# Reshaping a minibinder for a YpoC-like domain

The surface this binder covers, on a YpoC-like domain-containing protein from Bacillaceae, is mostly helical and mixes aromatic rings with charged and polar side chains. The minibinder lays its first two helices across it. All structures here are models, and every verdict on binding is computed from them rather than measured.

Target sequence: MQRLINLPGSFKVEPFFRKDELTIPLNSAATAEEMIKANPFYFDICFKANVPIDFHPWKNPELSIPILIDEWQSIKETIKSGISSNTRKADKAEMVKGISILICMIHWSNETPVLHLDLEPSDFTAFAAKPFNPSERLMYVLLKPEQYHSFIQLDQLIEETVKQYHKKRAMSSRNK

Starting binder: SEEEERQEEFEFFLRLIKRRIEDIRETDDPDDAKDLFDKSMADIDHLLFHGDEDTKRRARALKRQLKKAYREAKRRLAQ

This is the structural model for those sequences.
């Protein structure tokens, strides 16, 4: 039996969700990995909407970050395959999935849930694990998602975030 | 237009390289310095191949600044 979760207003930000989008499906039978790969924001949305969840990706980055890395590798191959066409454009839907992964990865690497999608430069100030110049580069990619260089920037942003997460994690283990 | 979009792209890369030069000067991590350098060199090569003469001149000037910043960072970060 499929149930629905009310989509919080703070997530109604294009291109991630339509402004008139009301709900997303609650899927109690799927694994955490399946849900993150289908919709990276699933658990964050549940948290914001006060829907009980047994798994909190931002509290378990050692489990959740590898899922994001794996899904990005799959999406990246799909985008690269599409770029080799005569259009030489990155598929917008796949790029939006990649941007969603980046946003989750930055937040979860800093043990923080995603609470809204209308991000501004100040939203990144407190994060220790983040890519270089995240706000300007993210805004460029969102403005021009189909350009080849937006794909290059997105891949670099994700790779930089992975490196900074591992650095943060290594420093935490050393201090224990 | 396509020309306007291409020029906007070049301006974005020129700004990004300038920012990365500053990040190289400020980082305390030699792996980050090398990564920023390598990415900046790749973007410079792109501008030198595809840019108009003004863009190419600006890219060459940034290449000199980038190499200087990276040499100084390597000395600063050596243990």

On the target, F132 and N133 sit in a loop just before a helix bearing E136, R137 and Y140, and K144 and Q147 lie in the loop after it. The following helix runs past H149, Q153 and Q156 to a charged stretch that includes E159, E160, K163 and K167.

Residues numbered above 100 are the target's, and the rest are the binder's. Each candidate is made from the running best, initially the starting binder, and compared with it.

## R15E

R15, on the binder's first helix, forms a salt bridge with the target's E136. What follows from reversing its charge?

The replacement is predicted to weaken binding greatly and is dropped. E15 finds no steady partner, and nearby contacts shift, with R19 leaving N133 and R20 losing its hydrogen bond to Q156. An attraction to E136 has probably become a repulsion.

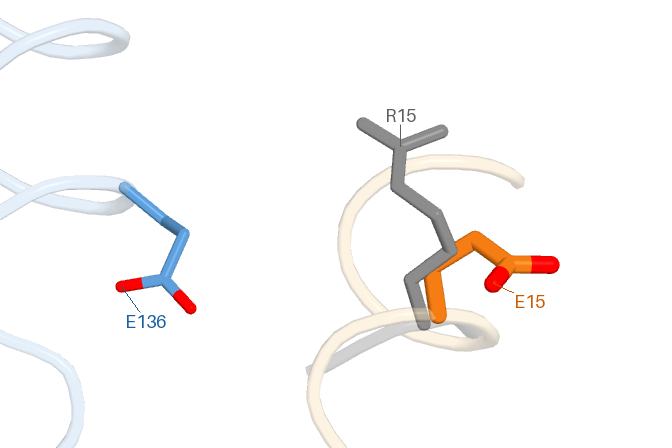
R15E beside the target's E136, with the old side chain in gray, the new one in orange and target residues in blue. The close-ups each come from a single predicted structure, whose polar contacts are dashed; a bond that most other predictions lack is treated as absent in the text.

## H46Y

H46, on the second helix, lies against the target's H149 and hydrogen-bonds to it. How does tyrosine compare?

Predicted binding is essentially unchanged, so H46 stays. Y46 still rests on H149 but makes no hydrogen bond, suggesting that this bond contributes little.

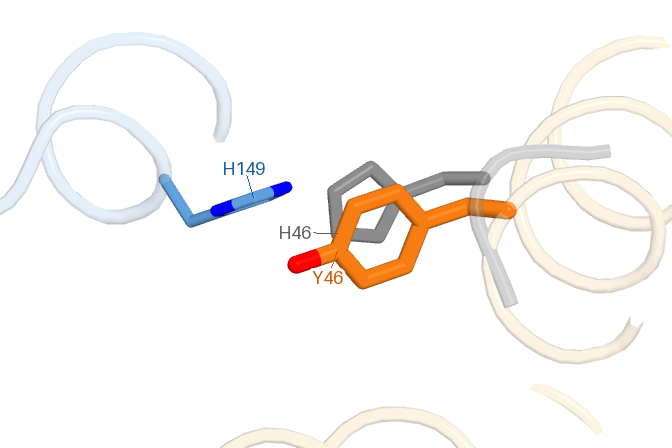
H46Y with the target's H149.

## E5F and L36M

E5, early in the first helix, only grazes the target's K144, while L36 on the second helix sits against F132. What happens with phenylalanine and methionine in their places?

Together they are predicted to weaken binding sharply, and neither is kept. F5 reaches K144 and Q147, and M36 still meets F132, although the binder's D23 loses touch with that ring. This candidate alone cannot apportion the blame.

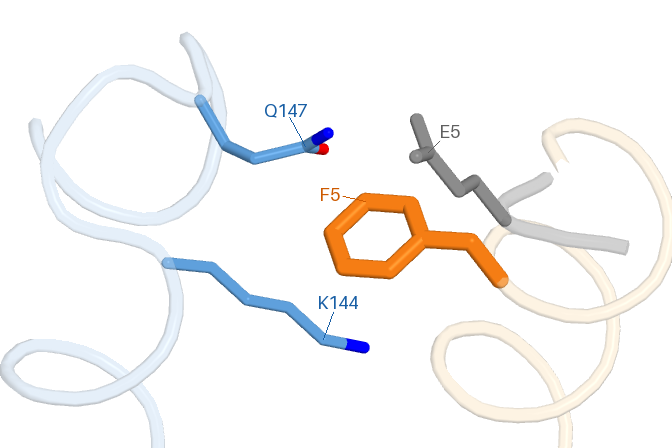
E5F with the target's K144 and Q147.

## E5F

Here E5, with its glancing approach to K144, becomes phenylalanine while L36 stays. What does the ring do by itself?

It is predicted to weaken binding, though less than the pair did, and is discarded. F5 again lies on K144 and Q147, but these polar neighbours may suit a glutamate better. The comparison suggests that L36M added harm of its own, perhaps because branched leucine fits F132 more snugly.

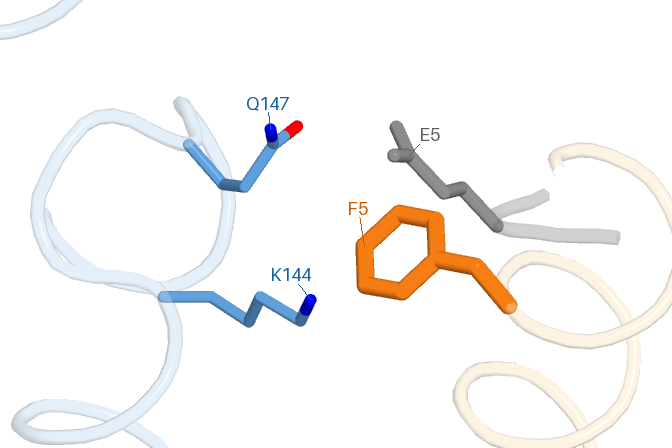
E5F as a single replacement, with the target's K144 and Q147.

## R15I and D43A

This candidate puts isoleucine in place of R15, the partner of E136, and alanine in place of D43, which brushes the target's Q153 from the second helix. How does it fare?

The pair is predicted to weaken binding, and the starting binder remains the running best. Neither new residue holds a steady target contact. Losing the E136 salt bridge is a plausible cause, as with R15E, though D43A may share responsibility.

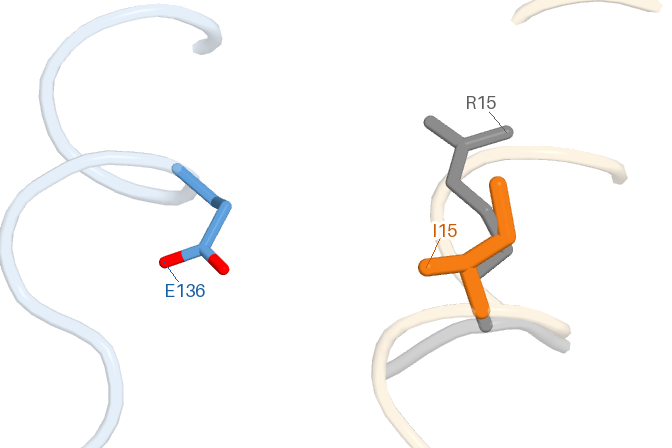
R15I with the target's E136.

## E9M and R19K

On the first helix, E9 hydrogen-bonds to the target's H149 and R19 leans on N133. What do methionine and lysine make of these sites?

This combination is predicted to strengthen binding and becomes the running best. M9 lies against H149, while K19 keeps the N133 contact and adds a salt bridge to E136. Nonpolar cover for the histidine ring and a positive charge placed by E136 could each help, but their effects are not separated.

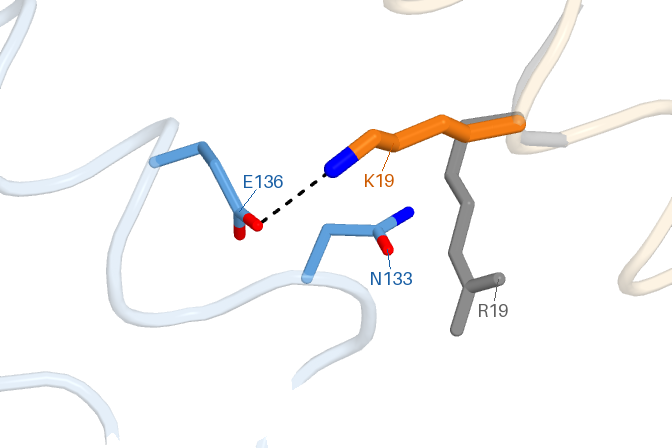
R19K with the target's N133 and E136.

## D29S

D29, in the loop joining the binder's first two helices, pairs with the target's K167. What is the effect of a small, neutral serine?

Binding is predicted to weaken substantially, so D29 stays. S29 hardly reaches K167, and a new contact between F12 and E136 does not compensate. The loop's salt bridge probably secures this end of the interface.

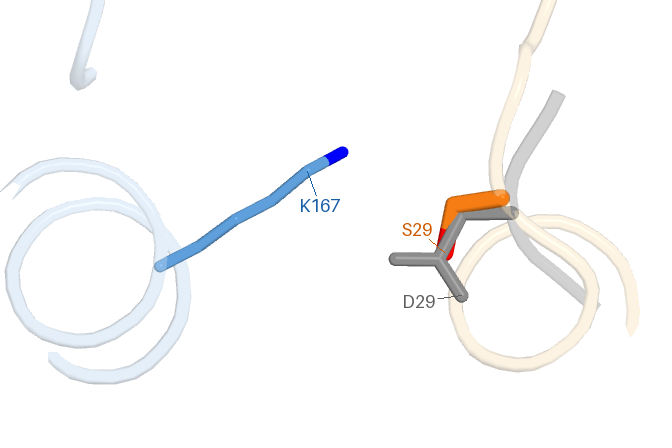
D29S with the target's K167.

## L16W

L16, midway along the first helix, rests on the target's R137. What comes of the much larger tryptophan?

The replacement is predicted to weaken binding and is set aside. W16 touches R137, Y140 and Q153, but the binder's F12 loses R137 and Q153, and H46 loses its hydrogen bond to H149. The bulky ring seems to gain its contacts by crowding out a neighbour.

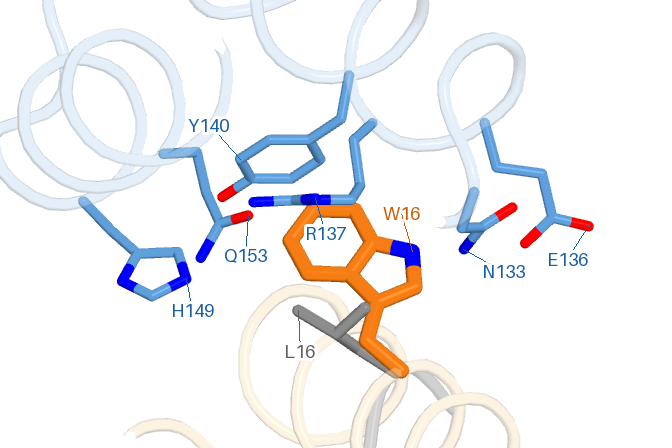
L16W among the target's N133, E136, R137, Y140, H149 and Q153.

## D23N

In the running best, D23 on the first helix touches the target's F132 and hydrogen-bonds to N133. Asparagine has a similar shape but no charge. Does the difference matter?

It does: D23N is predicted to strengthen binding and joins E9M and R19K in the running best. N23 keeps both interactions, and L16 now also meets N133. A neutral amide may be easier to shield from water beside F132 than a carboxylate is.

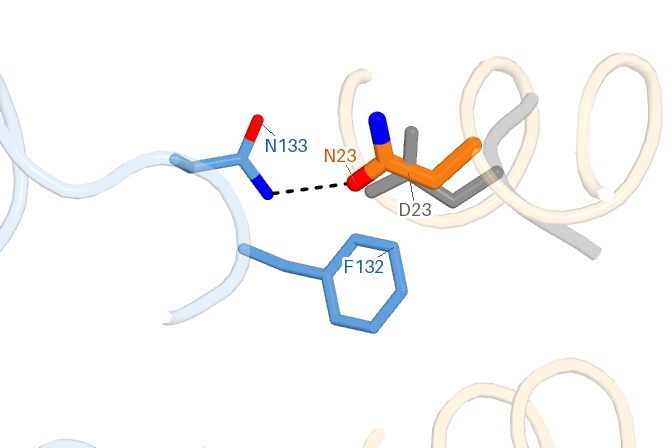
D23N with the target's F132 and N133.

## F12M

F12, on the first helix, nestles among the target's R137, Y140 and Q153. How does a flexible methionine perform there?

The change is predicted to weaken binding severely and is rejected. M12 keeps Y140 and touches E136, but gives up R137 and Q153. The binder's M9 and F13 move onto Y140, and E8 loses its salt bridge to K144. A broad, rigid ring at position 12 probably helps hold the helix in place.

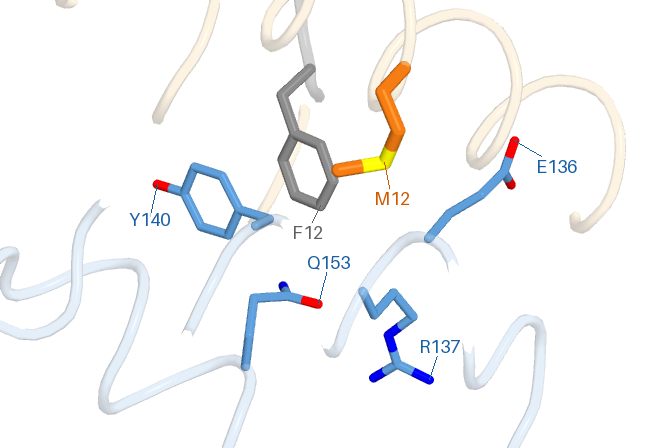
F12M among the target's E136, R137, Y140 and Q153.

## F12H and D32T

Histidine now replaces F12 against R137, Y140 and Q153. Threonine replaces D32 on the second helix, which touches F132, hydrogen-bonds to Q164 and forms salt bridges with K163 and K167. What is the combined result?

These replacements are predicted to weaken binding drastically, and both are dropped. The binder cannot be placed reliably on the target, so no new contacts can be read. Either the smaller, more polar ring or the lost negative charge could be responsible.

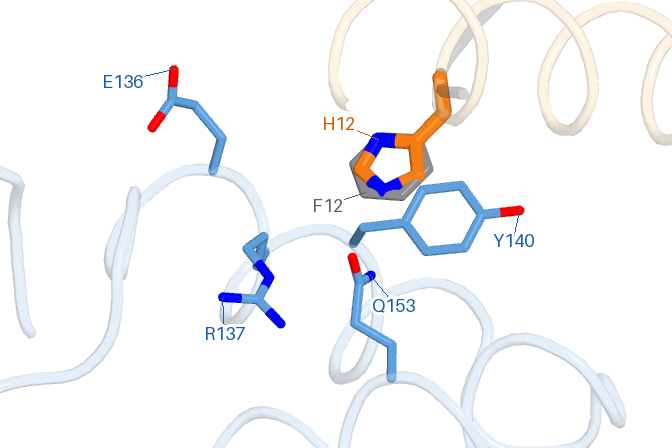
F12H with the target's E136, R137, Y140 and Q153.

## F13L

F13, on the first helix, presses against the target's H149. What changes when it becomes leucine?

Leucine is predicted to strengthen binding and is carried into the running best. L13 touches the same H149, so the contacts do not explain the gain. A smaller side chain may simply fit more comfortably.

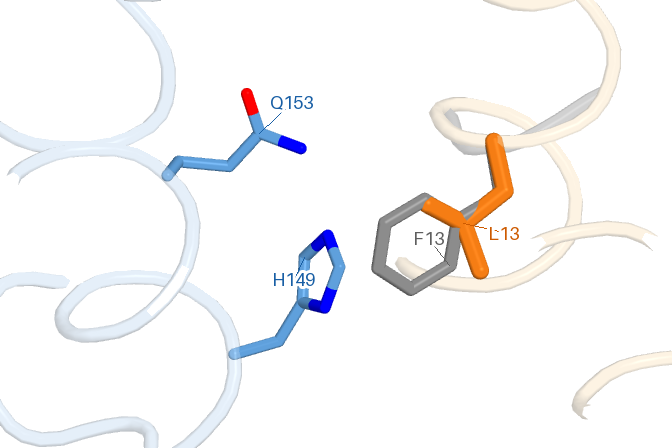
F13L with the target's H149 and Q153.

## E5S and F12A

E5 skims the target's K144 and Q147, while F12 now contacts R137, Y140, H149 and Q153. How does the binder respond when they shrink to serine and alanine?

The pair is predicted to weaken binding greatly, leaving no dependable bound arrangement, and is not kept. Given the result with F12M, removal of the ring is the likelier cause, although E5S is not tested alone.

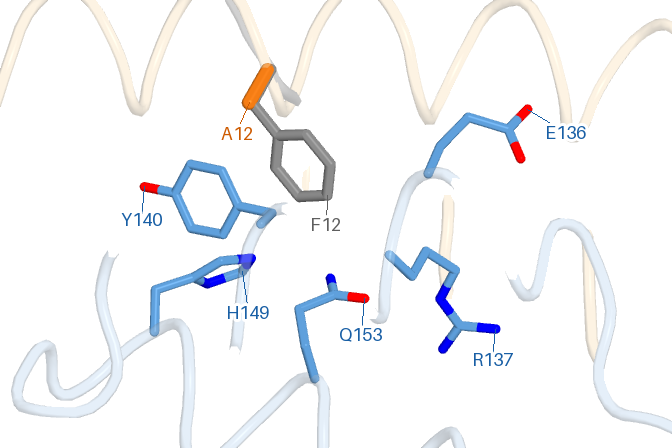
F12A, with the variant laid onto the earlier design's pose, among the target's E136, R137, Y140, H149 and Q153.

## D31L

D31, on the second helix, makes only marginal contact with the target's K163. What does a nonpolar leucine do here?

It makes no appreciable difference to predicted binding, and D31 is retained. L31 has no steady target contact, so this position appears peripheral.

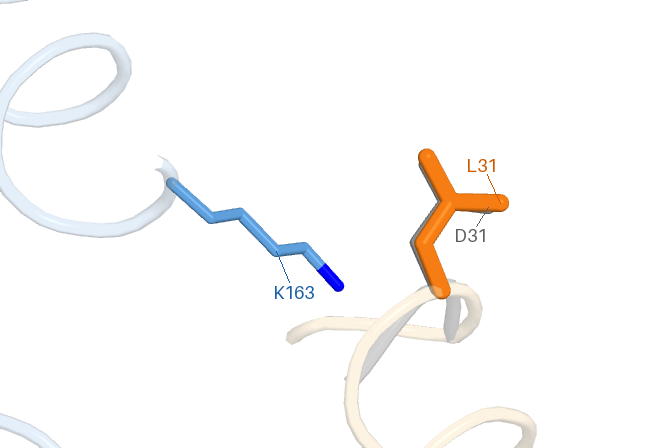
D31L with the target's K163.

## E8Y

E8, on the first helix, forms a salt bridge with the target's K144. What if an aromatic side chain takes over?

E8Y is predicted to weaken binding heavily and is discarded. Y8 settles on the target's L143, as do E5 and M9, while M9 leaves H149 and F12 leaves Q153. Without the salt bridge, and with a new nonpolar contact, the helix appears to slide into a poorer position.

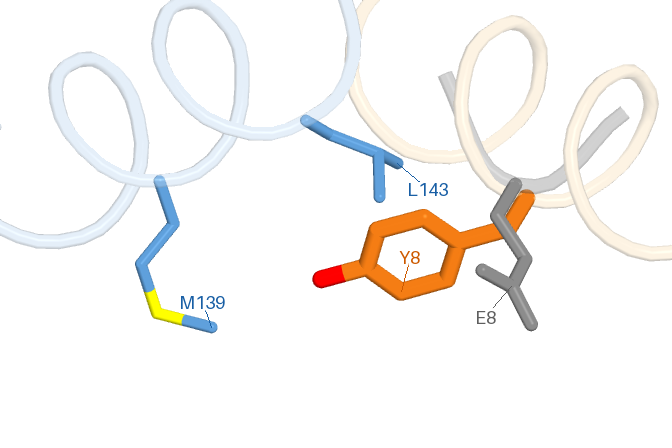
E8Y, with the old binder laid onto the new pose, beside the target's M139 and L143.

## L13N

L13 lies against the target's H149. How does asparagine, similar in size but polar, compare?

Predicted binding holds about level, and L13 stays. N13 hydrogen-bonds to H149, apparently making up for the lost nonpolar contact. Since leucine outperforms phenylalanine and asparagine roughly matches leucine, size may matter more than polarity here.

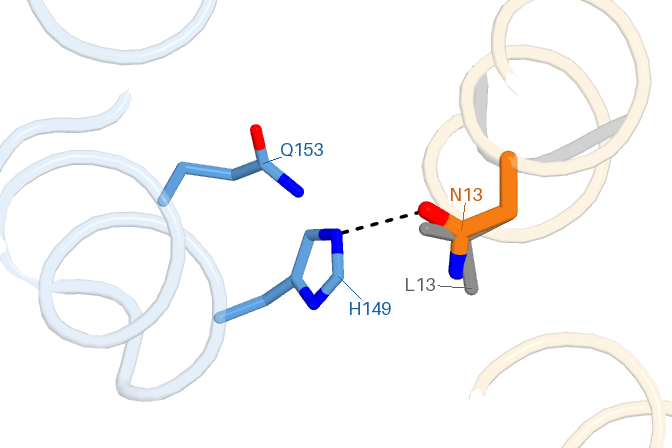
L13N with the target's H149 and Q153.

## M9V and K63L

M9 rests on the target's H149, whereas K63, on the third helix, has no steady target contact. What do valine and leucine bring?

The two leave predicted binding much as it was, and neither is adopted. V9 still touches H149, and L63 remains uninvolved. A shorter nonpolar side chain seems adequate at position 9.

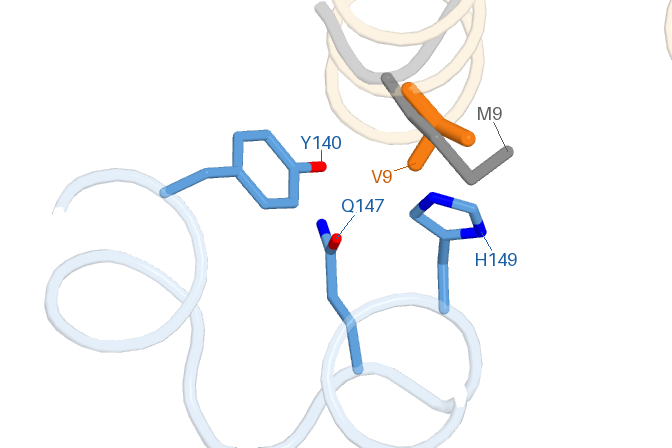
M9V with the target's Y140, Q147 and H149.

## E8A

Alanine replaces E8, the partner of the target's K144. What does trimming this side chain do?

It is predicted to weaken binding, though less than tyrosine did, so E8 stays. A8 makes no steady target contact. Both results suggest that the salt bridge is valuable, with tyrosine probably doing extra harm by shifting the helix.

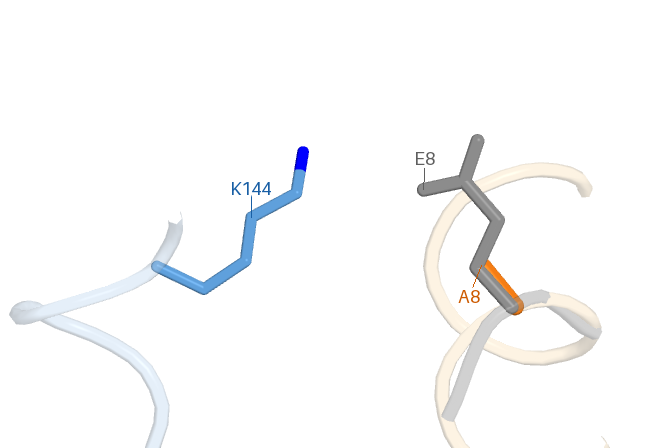
E8A with the target's K144.

## The resulting design

The best design overall carries E9M, F13L, R19K and D23N. It is predicted to bind far more strongly than the starting binder, and its interface is modelled with confidence.

Final binder: SEEEERQEMFEFLLRLIKKRIENIRETDDPDDAKDLFDKSMADIDHLLFHGDEDTKRRARALKRQLKKAYREAKRRLAQ

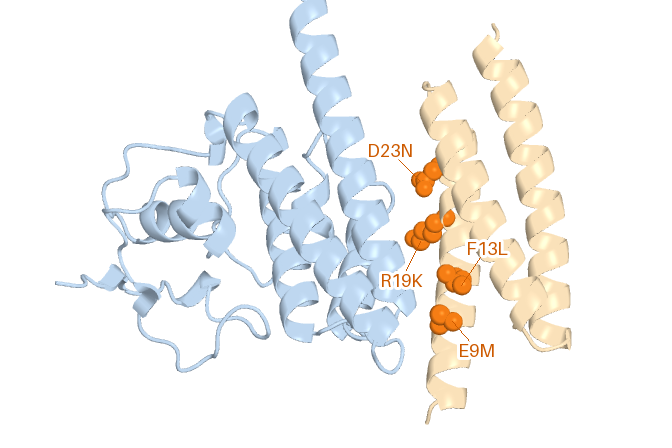
The whole final complex, with the target in pale blue, the binder in pale orange and side chains that differ from the start as orange spheres.

## What this target wants

The predictions favor a phenylalanine at binder position 12, seated among the target's R137, Y140, H149 and Q153, with a modest leucine beside it at 16. Near H149 they favor leucine or asparagine over phenylalanine at 13, and accept methionine or valine at 9. Around F132 and N133, they favor neutral asparagine at 23 and, less directly, leucine at 36.

Complementary charges appear to secure the edges: E8 for the target's K144, D29 for K167, and R15 for E136, which K19 also reaches. D32 pairs with K163 and K167, and K39 with E159 and E160, though neither is tested alone. Positions 31, 46 and 63 seem tolerant of the replacements tried.

The predictions argue against giving up the phenylalanine at 12, removing or reversing the charges at 8, 15 and 29, and adding large rings at 5, 8 or 16. Those rings all make new contacts, yet each is predicted to weaken binding.